The target was the bacterial Omega-protein.

Target sequence: MKLVIAEKPSVAISIAKVIGANKKKDGYYEGNGYRVSWCVGHLIQMANPDVYDEKYAKWNMADLPIIPKDYKYEVAKSTKKQFAILKKLLNDKELDTVINACDAGREGESIFRLVYNQANCKKKMKRLWISSMEDSAIKEGFDHLKDGKDYDNLFESAQARAIADWLVGMNVSRLYSCLYK

Starting binder: MKKIISKKKFKKLLNKGIKKKLSRLRKKRGGDSEEFEKAIKKIEKWFEKNIDKFYKRYLEVMKKR

Predicted complex (target, then binder):
């Protein structure tokens, strides 16, 4: 059984129709050996500094720079329901392959990969890399699924930017508060 | 295979983030205060002093993955 994850519900519906996943379930479509589900944009966010150490709840100059040794992620409160569905689907014992069908690009890669990682999924990853939602483009895309590994560098690029932005945001805010009260 | 971005590229990402964050702070507080501008310059200098440490820790994170 294969799981397809689109970036949003409308895309998931289009894909489900083309590949014959016609049975509607709670948070996914099923049929023809497929399950098709969706993200709702970004479900996963980077944890705030106090998650790493309670002392970071207080803003002290002596504690800077804050630089995590391993970045932690959290499920956003507004998306917990859909993430719970995705986590169950990603860890289903009958699942052999997950297909990243999020929008082709750095953001879509990040949206999918953060969910895959947060769910602790270890299943084989494929990539549906298409820019058109026409039925023929979807069919052709499924005939030529790419290896998920081919997009590792795209994800690493997104991660590098996210880490840099986090380091700046968290350290600048604290430093400014300490210097300019 | 993962490719780890260069120190030059990571520094560029940090500097871009710093400019954006400081621009937002100027909009909220205004840039007219001598005390505000002095704080901004200290923040910029602080980041320059720590840039090698930020990249070293980034490398350590990426090598674990």

All structures and changes in binding described here were predicted by computer, and none was measured in the lab.

The first mutant combined K2F and L13I and scored far below the starting binder, which remained the reference. Binder Lys2 had rested against target Glu156, and Leu13 against target Ala160 and Arg161. The mutant could not be placed reliably on the target, so there were no new contacts to show which substitution did the damage.

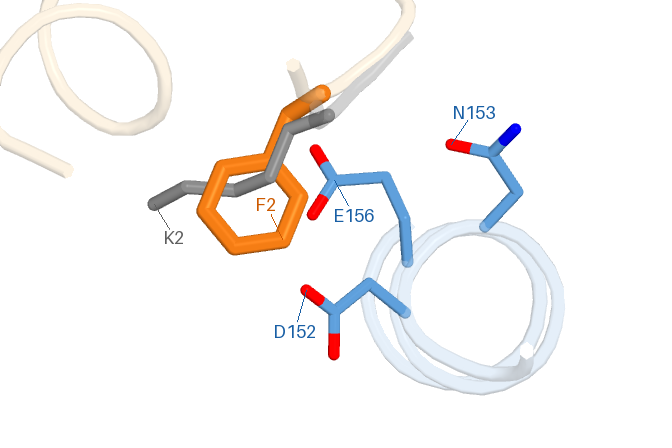
K2F near target Asp152, Asn153 and Glu156, with the old side chain in gray, the new one in orange and target residues in blue. The close-ups each come from a single predicted structure, whose polar contacts are dashed; the description keeps to bonds found in a majority of the models.

R29H, in the binder's first helix, gave a predicted gain and became the reference. Arg29 had lain against target Tyr180, whereas His29 met target Tyr176 and hydrogen-bonded to it. A compact ring that can both pack and form a hydrogen bond may suit this tyrosine-rich patch better than a long, flexible arginine.

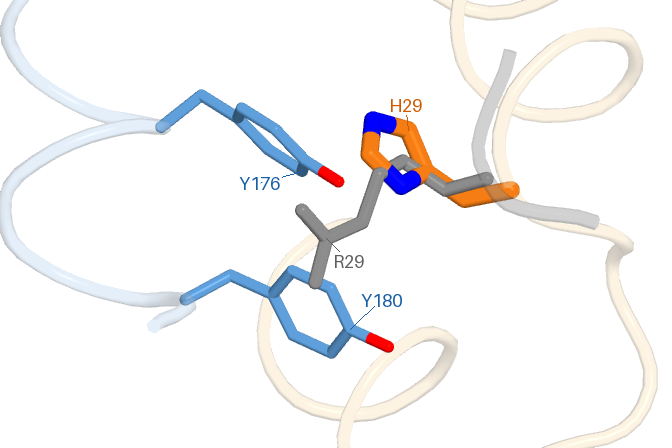
R29H beside target Tyr176 and Tyr180.

With K2G and I4P in the binder's opening loop, computed binding went up. Lys2 had only grazed target Asn153 and Glu156 in the reference, and Gly2 stayed similarly peripheral, while neither Ile4 nor Pro4 held a steady contact. The contacts did not explain the gain, though glycine's flexibility or proline's rigidity may have helped the loop settle. Both substitutions joined R29H in the new reference.

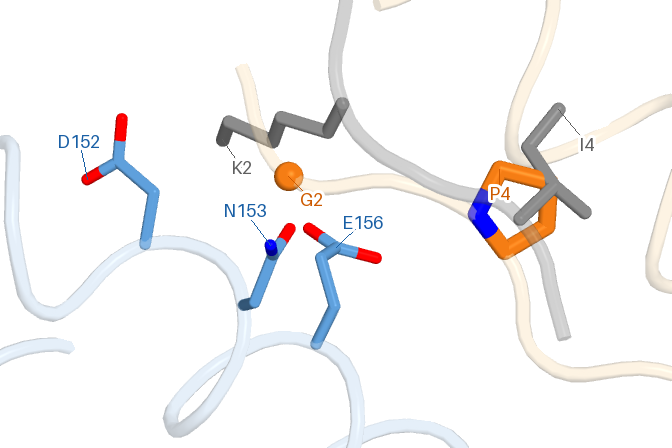
K2G and I4P with target Asp152, Asn153 and Glu156.

The mutant carrying L22F and L25A in the first helix was a poorer predicted binder. Phe22 pressed on target Val172, which Leu22 had hardly reached, but Ala25 lost the contact Leu25 had made with target Tyr176. Binder His29 also stopped packing against that ring. Uncovering the tyrosine plausibly cost more than the phenylalanine added, although the two substitutions were not tested apart.

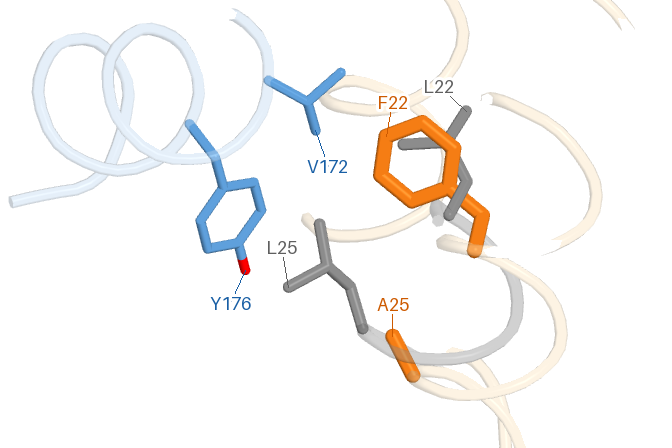
L22F and L25A alongside target Val172 and Tyr176.

V61S, in the second helix, left computed binding about the same and was not kept. Serine touched target Tyr71 as valine had, and binder Tyr58 gained a hydrogen bond to target Glu156. This position apparently did not require a hydrophobic side chain.

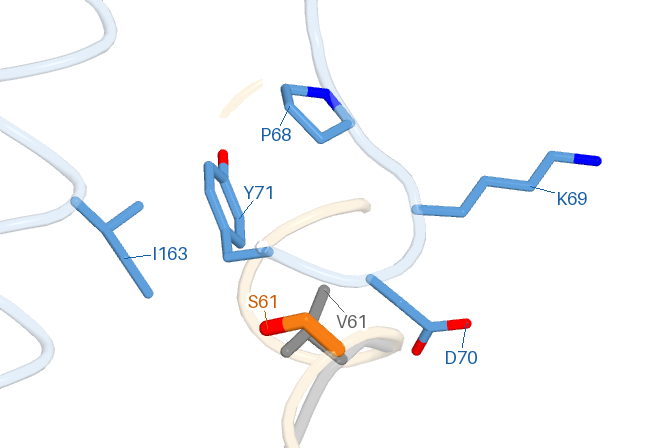
V61S near target Lys69, Asp70 and Tyr71.

The modelled interface deteriorated with L13W and Y58L, one in each helix. Trp13 kept the contacts with target Ala160 and Arg161, and Leu58 those with Ala160 and Ile163. Nearby, binder Met62 reached target Gln159, but binder Phe10 lost its packing on Ala160 and Ile163, and Lys3 its backbone hydrogen bond to target Asn153. Resizing side chains around Ala160 may have displaced their neighbours, a cost easily missed by inspecting only the substituted residues.

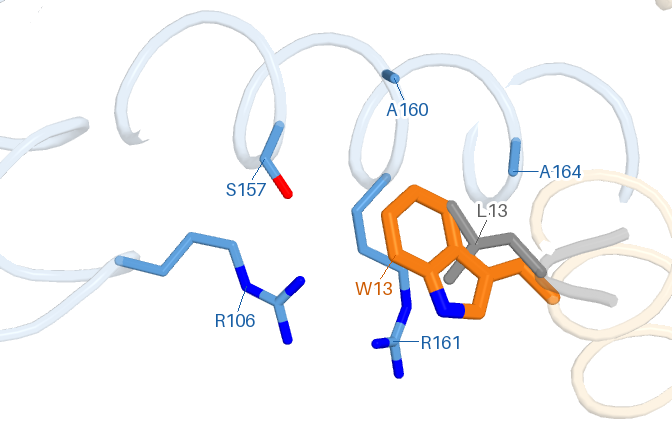
L13W with target Ser157, Ala160, Arg161 and Ala164.

The F36L mutant scored level with the reference, so Phe36 stayed. From the second helix, its ring had spanned target Tyr176 and Tyr180, while leucine reached only Tyr176. The contact between this position and Tyr180 therefore seemed dispensable.

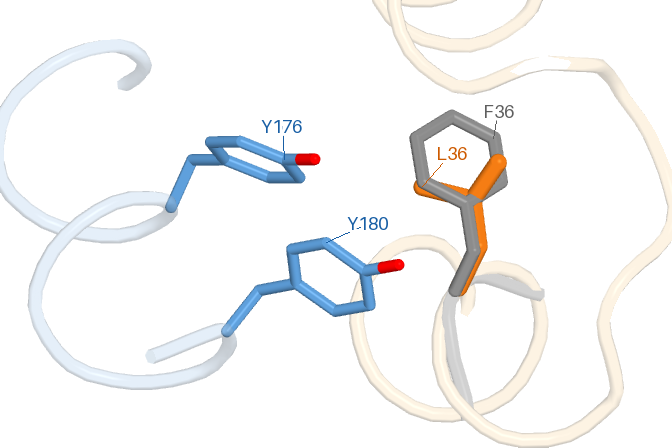
F36L next to target Tyr176 and Tyr180.

Shortening a side chain in the opening loop with I5V made no appreciable difference to predicted binding. Valine still covered target Ala160, although binder Phe47 lost its contact with target Val172. The smaller branched residue appeared sufficient but offered no advantage, and Ile5 was retained.

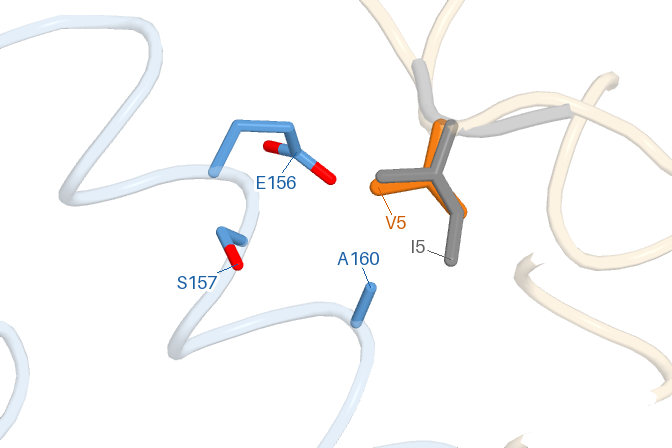
I5V near target Glu156, Ser157 and Ala160.

Computed binding held steady with R57M in the second helix, and the reference was unchanged. Arg57 had leaned on target Ile67 and hydrogen-bonded to its backbone. Methionine's side chain could not donate that bond, but it lay against both Ile67 and Lys69, while binder Asn50 moved onto target Pro65. The added packing may have offset the lost bond.

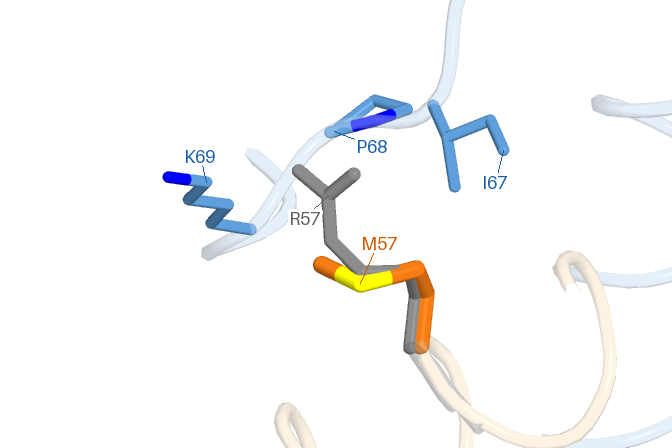
R57M beside target Ile67, Pro68 and Lys69.

Pairing L25I with N50Y produced neither a predicted gain nor a loss, and neither was adopted. Ile25 preserved the contact with target Tyr176, and Tyr50, in the second helix, settled on target Pro65, which Asn50 had only brushed. Binder His29 shifted its packing from Tyr176 to target Tyr180, forming a hydrogen bond there. Binder Phe10 lost contact with target Ala160, suggesting that this loss alone need not be costly.

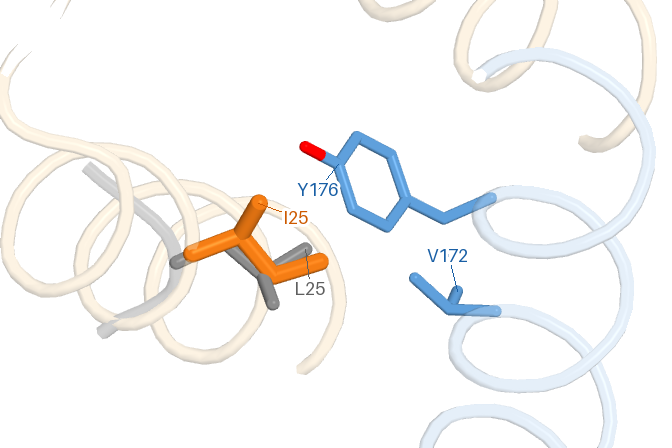
L25I with target Val172 and Tyr176.

F47M with R65Q scored about the same as the reference and was set aside. In the second helix, Met47 kept target Val172 but gave up Val168. At the binder's tip, Gln65 lost the hydrogen bond Arg65 had made to target Gln159. A new salt bridge between binder Lys64 and target Asp70 may have compensated, or the lost contacts may have mattered little.

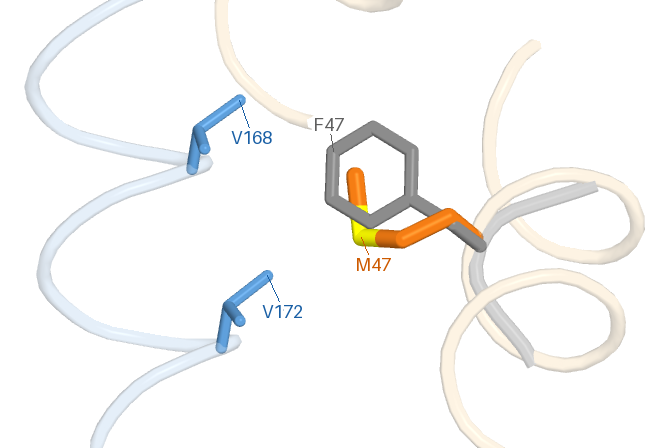
F47M near target Val168 and Val172.

F54E caused a large predicted loss. Phe54, in the second helix, had nestled among target Pro65, Ile67 and Leu167, and the mutant yielded no trustworthy bound arrangement. Burying a carboxylate among nonpolar groups strips away its water without supplying polar partners, which probably made glutamate a poor replacement for the ring. Because the substitution came alone, the loss could be assigned to it.

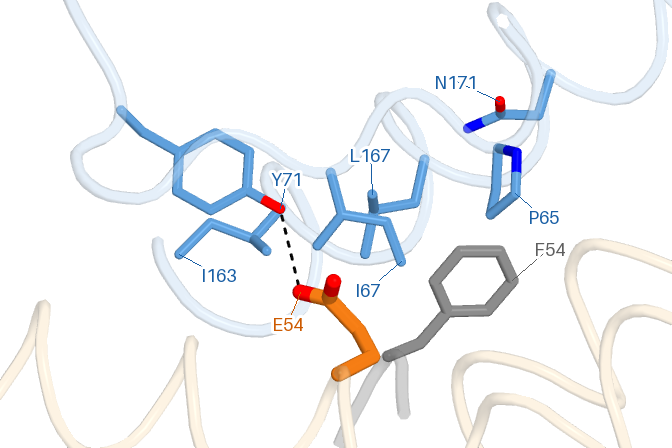
F54E among target Pro65, Ile67 and Leu167.

Computed binding went down sharply with F10L and K64V. Phe10, in the first helix, had covered target Ala160, Ile163 and Ala164, whereas leucine merely skimmed the two alanines. Lys64 had scarcely touched target Lys69, and Val64 found no lasting partner. Binder Ala39 also left target Tyr180, and new contacts from binder Asn50 and Tyr58 did not rescue the mutant. Losing the aromatic ring seemed the likelier cause, but K64V could not be excluded.

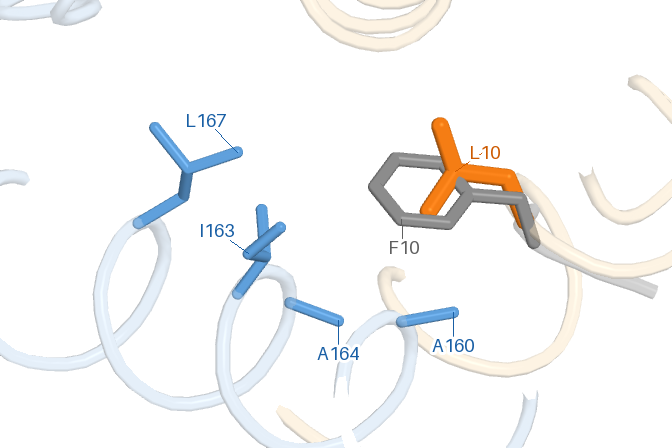
F10L with target Ala160, Ile163, Ala164 and Leu167.

Together, I43W and R65H made a far poorer predicted binder. Ile43, in the second helix, had fitted among target Val172, Leu175 and Tyr176, and Arg65 had hydrogen-bonded to target Gln159. Tryptophan may have been too bulky for the isoleucine's space, but the modelled complex was too uncertain to show this or to separate the two substitutions.

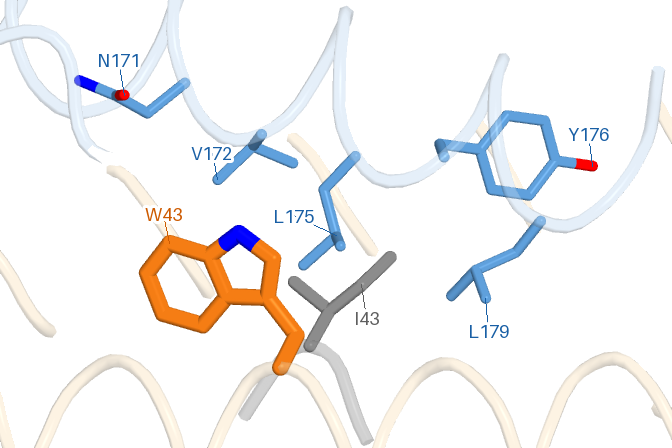
I43W among target Val172, Leu175 and Tyr176.

The mutant with G2L and E35I scored below the reference. Both positions went from marginal to closer contact: Leu2 lay on target Asp152 and Glu156, and Ile35 packed against target Tyr180 and made a backbone hydrogen bond to it. Binder Tyr58 and Arg65 gained polar contacts too. However, binder Lys3 lost its backbone bond to target Asn153, and Phe10 slipped off target Ala160. Placing leucine against acidic residues may have unsettled the loop, though E35I could also have contributed.

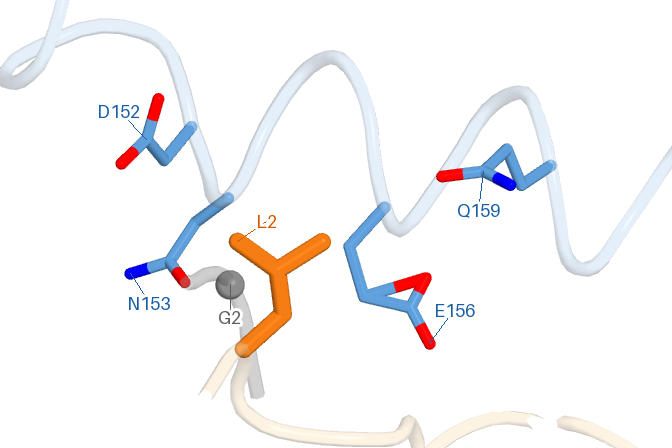
G2L near target Asp152, Asn153, Glu156 and Gln159.

V61A left the modelled interface about as favorable as before and was not carried forward. Alanine maintained the contact with target Tyr71, as valine and serine had, again suggesting that a small side chain was enough there.

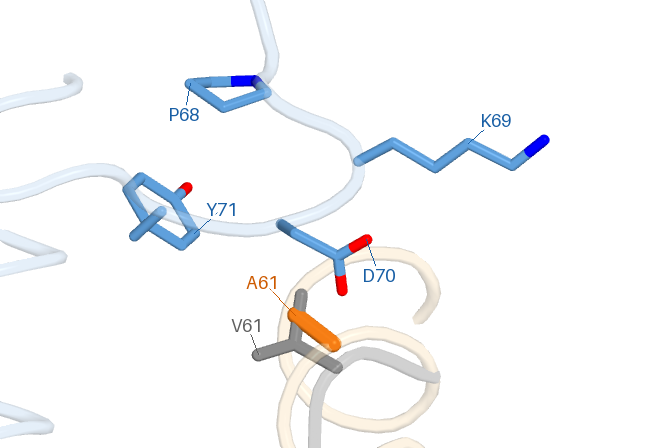
V61A beside target Pro68, Lys69, Asp70 and Tyr71.

The best design overall carried K2G, I4P and R29H. It was a better predicted binder than the starting design, with a confidently modelled interface.

Final binder: MGKPISKKKFKKLLNKGIKKKLSRLRKKHGGDSEEFEKAIKKIEKWFEKNIDKFYKRYLEVMKKR

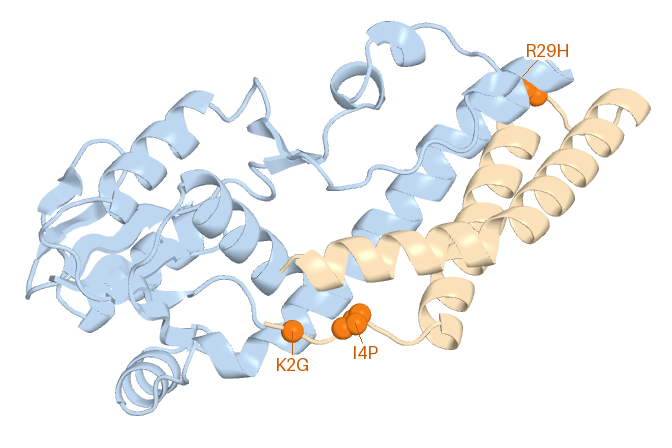
The whole final complex, with the target in pale blue, the binder in pale orange and the side chains changed from the start as orange spheres.

The predictions favored a binder that laid well-fitted hydrophobic side chains along the target's helical surface from Ala160 to Tyr180 and against its loop around Pro65 and Ile67. The clearest case was binder Phe54, whose nonpolar site did not tolerate glutamate. Paired substitutions suggested, less firmly, an aromatic ring at binder position 10, a medium-sized aliphatic residue at 43, and keeping Leu13 and Tyr58. Target Tyr176 was best served by histidine at binder position 29, with leucine or isoleucine at 25 and phenylalanine or leucine at 36. The binder's opening loop did best with Gly2 and Pro4 together and the Lys3 backbone bond to target Asn153 intact, while positions 5, 47, 50, 57 and 61 accepted the alternatives tried.

The predictions argued against putting charge into the nonpolar site at binder position 54 and, more tentatively, against shrinking positions 10 or 25, enlarging 13 or 43, or placing a large hydrophobic residue at 2. Extra contacts at the edges of the interface were no guarantee of a predicted gain.